Interviewer: The target is an ArsR family DNA-binding transcriptional regulator from Rhodobacterales.

Target sequence: MTTRIDTAPEDTETDAVFAALAHTSRRRMLDHVRDTPGITVGALAAKFDTSRITVLNHLSVLTDAGLILSEKDGRTRKLFLNAAPMHAIQRRWIDAYGAYWAEQTLTLKDLAEAAFYSSNKDQTS

Starting binder sequence: SSEEELRSRVEAMLYIVAFLFREGLKEVEEETRGDPEAFRRELRRLIRQTIGWLRMIEEFVEAELAQ

This is the structural model for those sequences.
Amino acid sequence: MTTRIDTAPEDTETDAVFAALAHTSRRRMLDHVRDTPGITVGALAAKFDTSRITVLNHLSVLTDAGLILSEKDGRTRKLFLNAAPMHAIQRRWIDAYGAYWAEQTLTLKDLAEAAFYSSNKDQTS
Amino acid sequence: SSEEELRSRVEAMLYIVAFLFREGLKEVEEETRGDPEAFRRELRRLIRQTIGWLRMIEEFVEAELAQ
């Protein structure tokens, strides 16, 4: 009946995004689409040492997770990155840890100090 | 395995953090064009925010390891 207050209401959609991103080839495909908006499926597939069918299967997972938008242009399909699912996850992280972040004002200072000491420790060798 | 699943989830979370940083850097560059002091100030704020996102990943991992 009631989900926990610190749990986002759309955990199934979030799980799909994480599952889609849990594969190295899919992250690389997203990087290419990000860097070349409108890249065709053929051009994207040419960047990978695998079958076109394998690329299409990966694209299906990314499209189903909402991370890629596909538009037909004649005989080709053009691909665009959809950032909305990742921004939704960012918002959930902020909402879930809102009170936690307010308490962590000193922790940001502590992290900066820890990074400083860690850098100096590395320099002593 | 549960270790492999945790590793994969952390990799996905880190991908999102890197994406958010890259998008944030693009916004900083656009908003501070022609003003190097503003660029340095806003970049520092973005880095601090990114550290906060990495802290959230740490908290997730600690919670998973504690059950």

Designer: Every structure and outcome here is a computed prediction, not a measurement.

Interviewer: Would tyrosine in place of the binder's Arg9, with phenylalanine in place of Arg48, make it better?

Designer: Probably, yes. On the binder's first helix, Tyr9 lies against target Phe18, as arginine did. On the second, Arg48 only grazed target Leu108, whereas Phe48 meets target Lys109 and Ala112 in a shifted pose. A ring may suit those nonpolar carbons, though either mutation could be responsible. This becomes the best design so far.

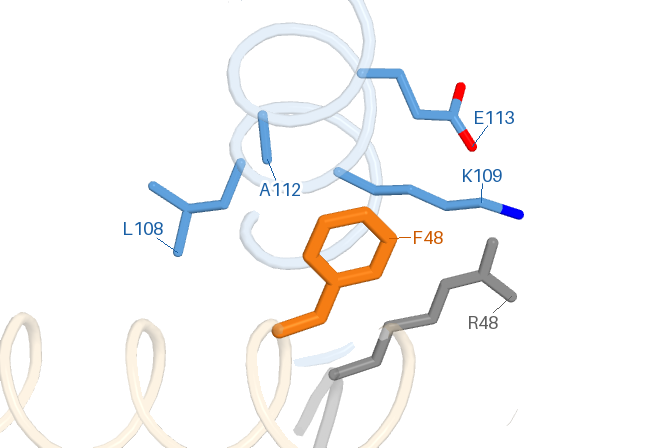
Phenylalanine (orange) in place of Arg48 (gray), with target Leu108, Lys109, Ala112 and Glu113 (blue). Dashes in these pictures mark polar contacts in a single prediction; only those that persist from model to model count as bonds in the text.

Interviewer: Would a mutant with alanine in place of Ser8 and methionine in place of Trp53 bind better or worse?

Designer: Neither; it is predicted to be about the same. Ala8 sits closer to target Ala22. Met53 keeps tryptophan's contact with target Trp93 but exchanges Ile94 and Trp101 for Gln90. Gains and losses may cancel, and neither mutation is kept.

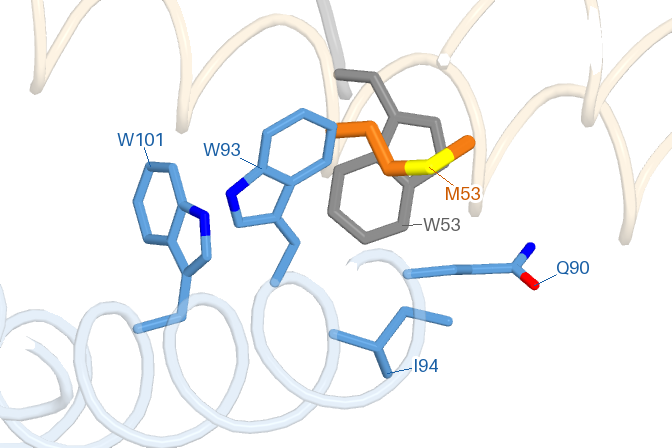
Methionine in place of Trp53, with target Gln90, Trp93, Ile94 and Trp101.

Interviewer: Do leucine in place of Ser8 and aspartate in place of Tyr15 improve complementarity?

Designer: No, predicted binding worsens greatly, and the binder cannot be placed reliably. Tyr15 lay against target Leu21, Arg27, Leu30 and Met86 and hydrogen-bonded to Asp31. Aspartate would remove the ring and bring like charges together, a plausible cause, though Leu8 may contribute.

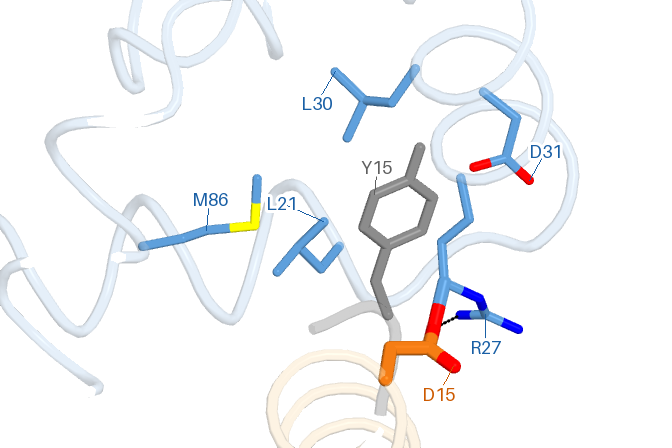
Aspartate in place of Tyr15, with target Leu21, Arg27, Leu30, Asp31 and Met86.

Interviewer: Do alanine in place of Ser8 and valine in place of Ile16 impair binding?

Designer: No; modelled binding is left intact. The pose shifts, and the shorter Val16 loses target Leu21 but retains Phe18, Met86, Ile89 and Trp93. Ala8 meets target Ala22, and Tyr9 gains a hydrogen bond to target Asp15. Without a net gain, the pair is set aside.

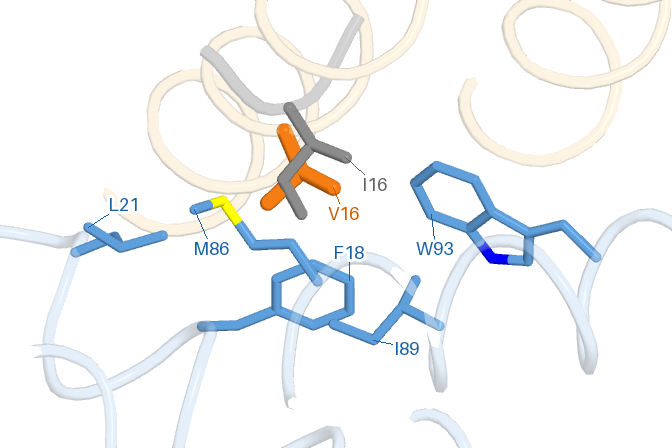
Valine in place of Ile16, with target Phe18, Leu21, Met86, Ile89 and Trp93.

Interviewer: Would arginine in place of Phe48 and methionine in place of Trp53 make the binder better?

Designer: Probably not; it looks worse. Arg48 loses the ring's contacts with target Lys109 and Ala112, and Met53 holds only target Trp93. Since Met53 was tolerated in another mutant, losing Phe48 seems the likelier cause.

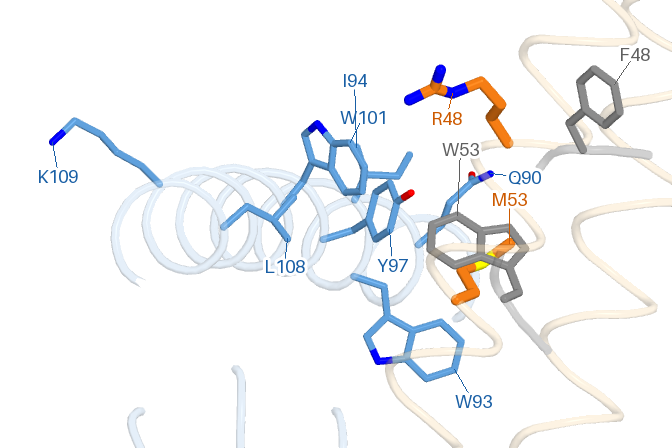
Methionine in place of Trp53 and arginine in place of Phe48, with target Trp93, Ile94, Trp101 and Lys109.

Interviewer: Would valine in place of Ile16, paired with methionine in place of Trp53, give better or worse binding?

Designer: Better, by prediction. Val16 touches only target Phe18 and Met86, and Met53 meets target Gln90 and Trp93. The binder resettles: Tyr9 hydrogen-bonds to target Asp15, Ala12 reaches target Ala22, and Met13 reaches target Trp93. Neither mutation helped alongside Ala8, so perhaps the smaller side chains work together. Both enter the best design so far.

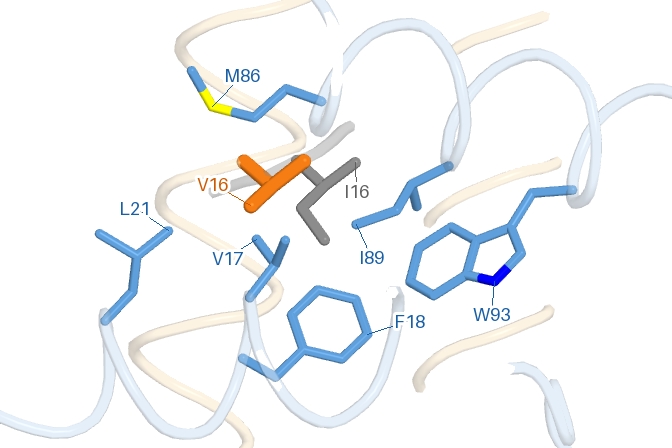
Valine in place of Ile16, with target Phe18, Leu21, Met86, Ile89 and Trp93.

Interviewer: Do valine in place of Leu20 and tyrosine in place of Gly52 improve the fit?

Designer: No, computed binding is unchanged. Val20 keeps target Met86 and Gln90 but loses His87. Tyr52 lies against target Trp93 and Tyr97, where glycine only brushed the latter. The added aromatic contact brings no net benefit in this pairing, and neither is kept.

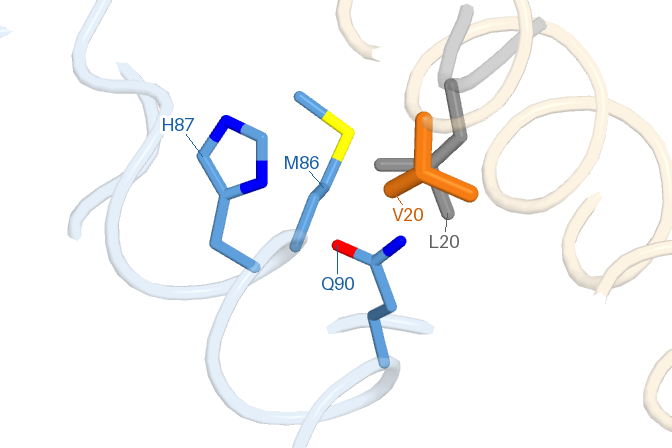
Valine in place of Leu20, with target Met86, His87 and Gln90.

Interviewer: Do tyrosine in place of Ala12 and valine in place of Ile57 impair binding?

Designer: Yes, predicted binding is severely impaired, with no trustworthy placement. Ala12's methyl group nestled among target Phe18, Leu21 and Ala22, where a ring probably cannot fit. Shortening Ile57, which touched target Trp93, could also matter.

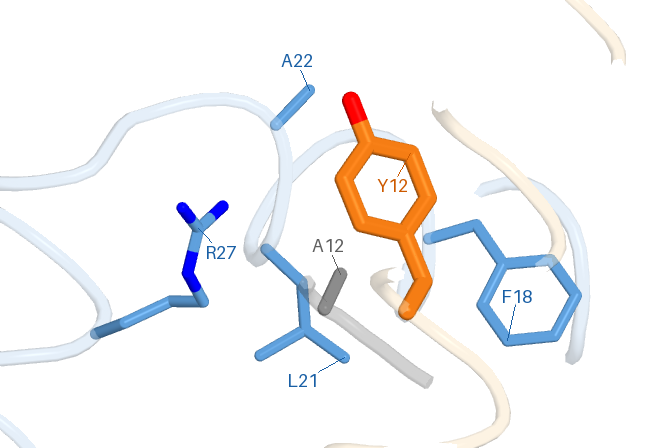
Tyrosine in place of Ala12, with target Phe18, Leu21, Ala22 and Arg27.

Interviewer: Would leucine in place of Tyr9 and arginine in place of the binder's Val17 help?

Designer: Probably not; the mutant looks worse, and its pose shifts. Leucine cannot hydrogen-bond to target Asp15 and hardly reaches Phe18. Arg17 finds no stable partner, where valine grazed target Trp93. Losing tyrosine's contacts may explain the decline.

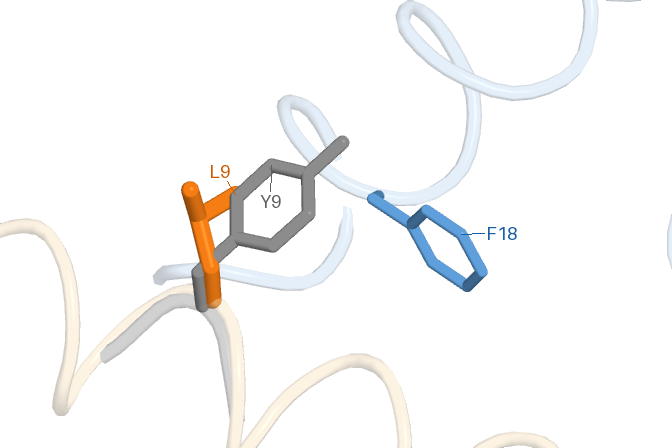
Leucine in place of Tyr9, with target Phe18 and the old binder overlaid on the new pose.

Interviewer: Would a mutant with valine in place of Tyr15 and isoleucine in place of Leu20 bind better or worse?

Designer: Far worse in the prediction, which finds no dependable arrangement. Valine lacks the hydroxyl for target Asp31 and probably the reach for Leu21, Arg27 and Leu30. Ile20 might also disturb leucine's fit against target Met86, His87 and Gln90, but suspicion again falls on losing Tyr15.

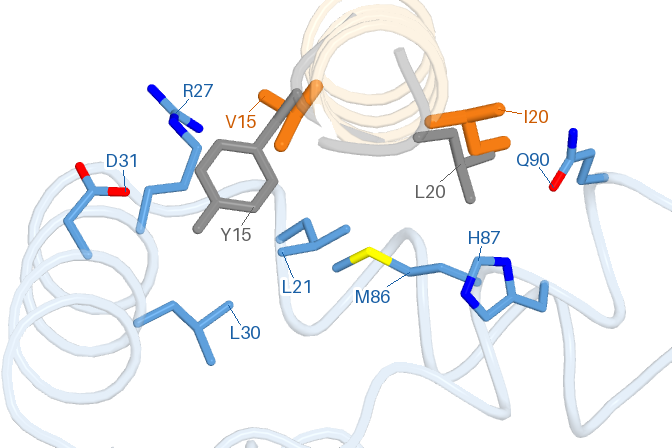
Valine in place of Tyr15 and isoleucine in place of Leu20, with target Leu21, Arg27, Asp31, Met86 and His87.

Interviewer: Do phenylalanine in place of Arg22 and isoleucine in place of Met56 improve complementarity?

Designer: Yes, modelled binding improves. Arg22 sat near target Arg34, so removing its positive charge may relieve repulsion, although Phe22 makes no lasting contact. Ile56 keeps target Trp93 and loses Ala96, while the binder's Glu23 now meets target His87. Both mutations join the best design so far.

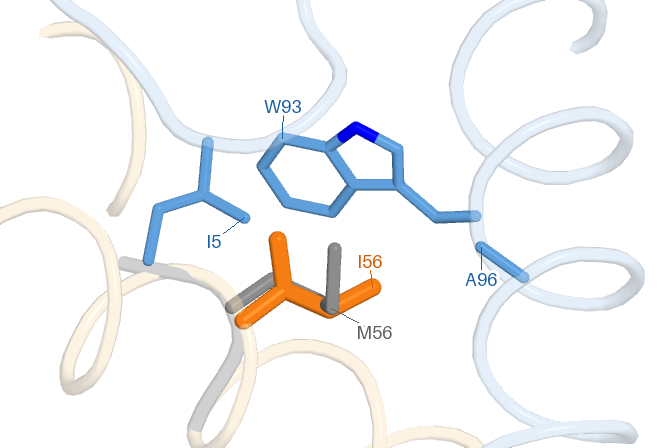
Isoleucine in place of Met56, with target Ile5, Trp93 and Ala96.

Interviewer: Do phenylalanine in place of Met13 and methionine in place of Val16 impair binding?

Designer: Yes, predicted binding falls sharply. Phe13 still meets target Phe18 and Trp93, and Met16 adds target Leu21, Ile89 and Trp93. But the binder moves, separating Ser8 from target Ala22 and Glu23 from target His87, and breaking Tyr9's hydrogen bond. The extra bulk may push it out of position.

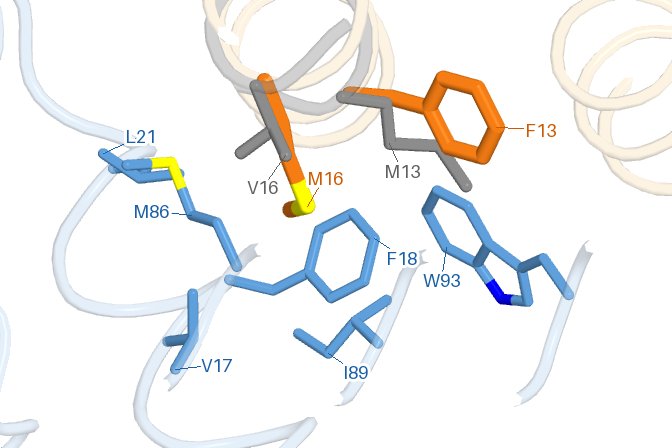
Methionine in place of Val16 and phenylalanine in place of Met13, with target Phe18, Leu21, Met86 and Trp93.

Interviewer: Would phenylalanine in place of Ala12 and tyrosine in place of Ile56 make the binder better?

Designer: Probably not; it looks far worse, and no convincing complex emerges. A ring again seems too large for alanine's niche by target Phe18, Leu21 and Ala22, though Tyr56 could also crowd target Trp93.

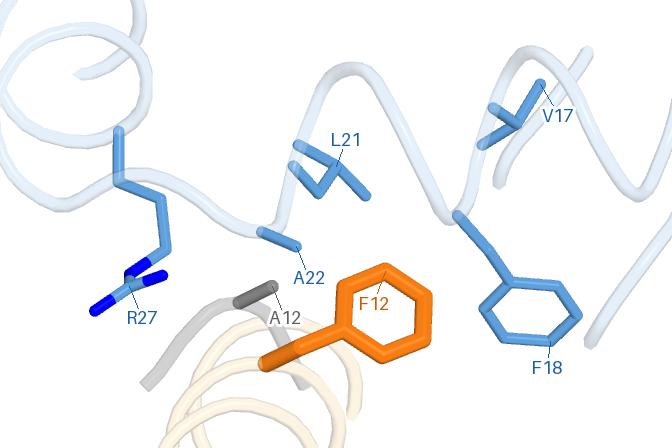
Phenylalanine in place of Ala12, with target Phe18, Leu21, Ala22 and Arg27.

Interviewer: Would arginine in place of Tyr9 and glycine in place of Ala12 give better or worse binding?

Designer: Worse, as computed. Arg9 forms a salt bridge with target Asp15 and keeps Phe18, but loses tyrosine's contact with target Met1. Gly12 only skims the niche alanine filled. Glycine also tends to destabilize helices, so the missing methyl may cost both packing and stability.

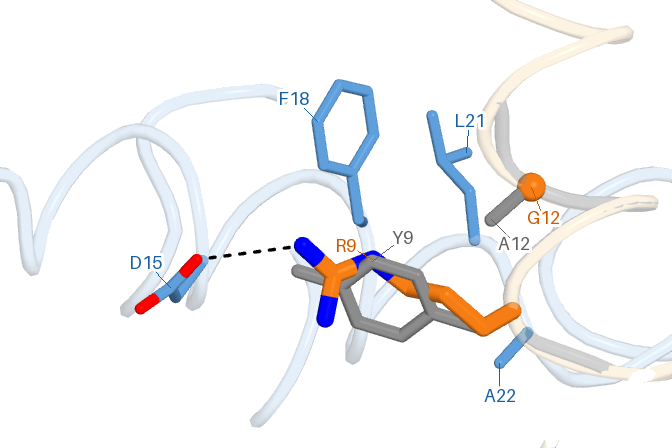
Arginine in place of Tyr9 and glycine in place of Ala12, with target Asp15, Phe18, Leu21 and Ala22 and the old binder overlaid on the new pose.

Interviewer: Do alanine in place of Ser8 and methionine in place of Ile56 improve the fit?

Designer: No, expected binding is unchanged, and neither is kept. Position 8 still touches target Ala22, and position 56 target Trp93. Restoring methionine without apparent cost suggests that the earlier gain owed more to replacing Arg22.

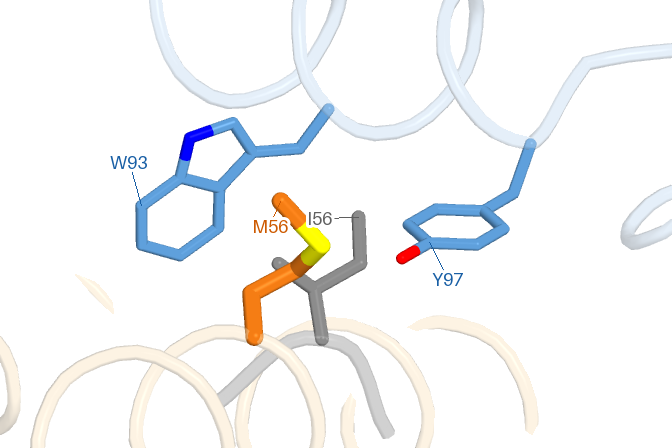
Methionine in place of Ile56, with target Trp93 and Tyr97.

Interviewer: Do tyrosine in place of Met13 and methionine in place of Phe48 impair binding?

Designer: Yes, modelled binding suffers greatly. Phe48 rests against target Trp101 in the best design so far, whereas Met48 finds no steady partner. Tyr13 retains target Phe18 and Trp93, but the pose shifts, costing Tyr9 its hydrogen bond, Leu20 target His87, and Ile57 target Trp93. Either mutation could be responsible.

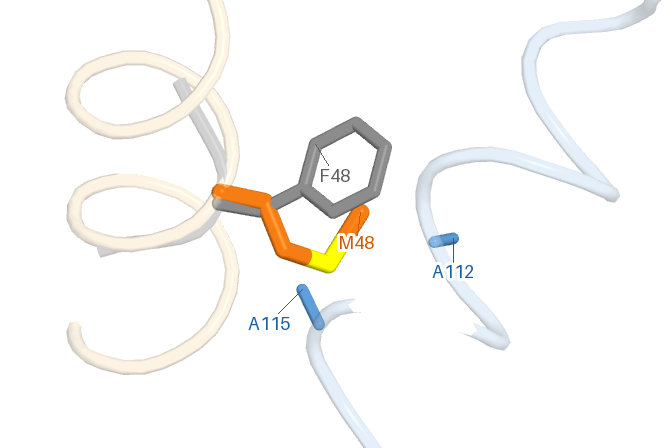
Methionine in place of Phe48, with target Ala112 and Ala115 and the old binder overlaid on the new pose.

Interviewer: Would valine in place of Ile57 and arginine in place of Glu59 make the binder better?

Designer: Probably not; it looks unchanged, so neither is kept. Val57 still reaches target Trp93, Arg59 largely withdraws from target Tyr100, and Phe48 loses target Trp101. Those lost contacts seem dispensable. Tolerance of Val57 also points to Tyr12 as the problem in their earlier pairing.

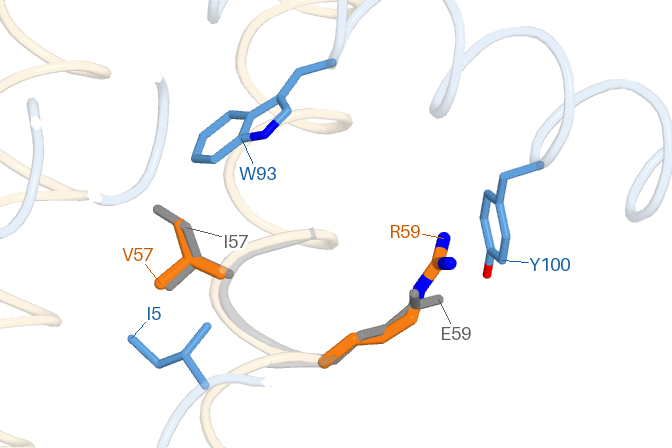
Arginine in place of Glu59 and valine in place of Ile57, with target Ile5, Trp93 and Tyr100.

Interviewer: Would a mutant with isoleucine in place of Val16 and arginine in place of Phe48 bind better or worse?

Designer: It is predicted to bind far worse. Ile16 adds target Leu21, Ile89 and Trp93, while Arg48 leaves target Trp101 and merely brushes Thr105. The binder shifts, losing Tyr9's hydrogen bond and Leu20's contact with target Met86. Added bulk and the missing ring may both contribute.

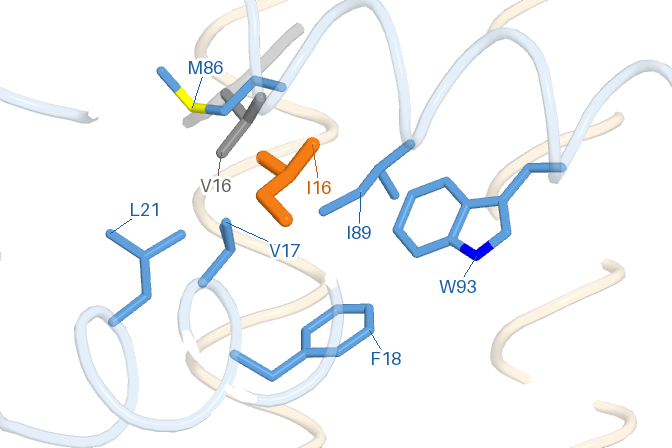
Isoleucine in place of Val16, with target Phe18, Leu21, Met86, Ile89 and Trp93.

Interviewer: Which design is best overall?

Designer: The one carrying Tyr9, Val16, Phe22, Phe48, Met53 and Ile56. It is predicted to be far better than the start, with a confidently modelled interface.

Final sequence: SSEEELRSYVEAMLYVVAFLFFEGLKEVEEETRGDPEAFRRELRRLIFQTIGMLRIIEEFVEAELAQ

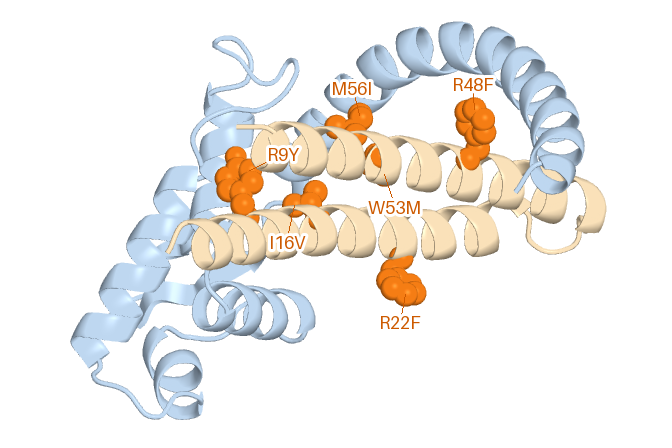
The final complex, with the target pale blue, the binder pale orange and side chains that differ from the start as orange spheres.

Interviewer: What does this target want from a binder?

Designer: Because mutations came in pairs, individual preferences are inferences. On the first helix, the predictions favor tyrosines at 9 and 15, which combine ring packing with hydrogen bonds to target Asp15 and Asp31, respectively. Around target Phe18 they favor modest nonpolar side chains: alanine at 12, methionine at 13 and valine at 16. The binder's Phe19 and Leu20 cover target Met86, and Glu11 pairs with target Arg27.

On the second helix, they favor phenylalanine at 48, although its changing contacts do not fully explain why, and medium-sized nonpolar residues at 53, 56 and 57 around target Trp93.

They disfavor rings at 12 or 13, glycine at 12, extra bulk at 16, losing Tyr15 or Phe48, and probably positive charge at 22, near target Arg34. A side chain that touches more of the target can still be a poor trade if it displaces the rest of the binder.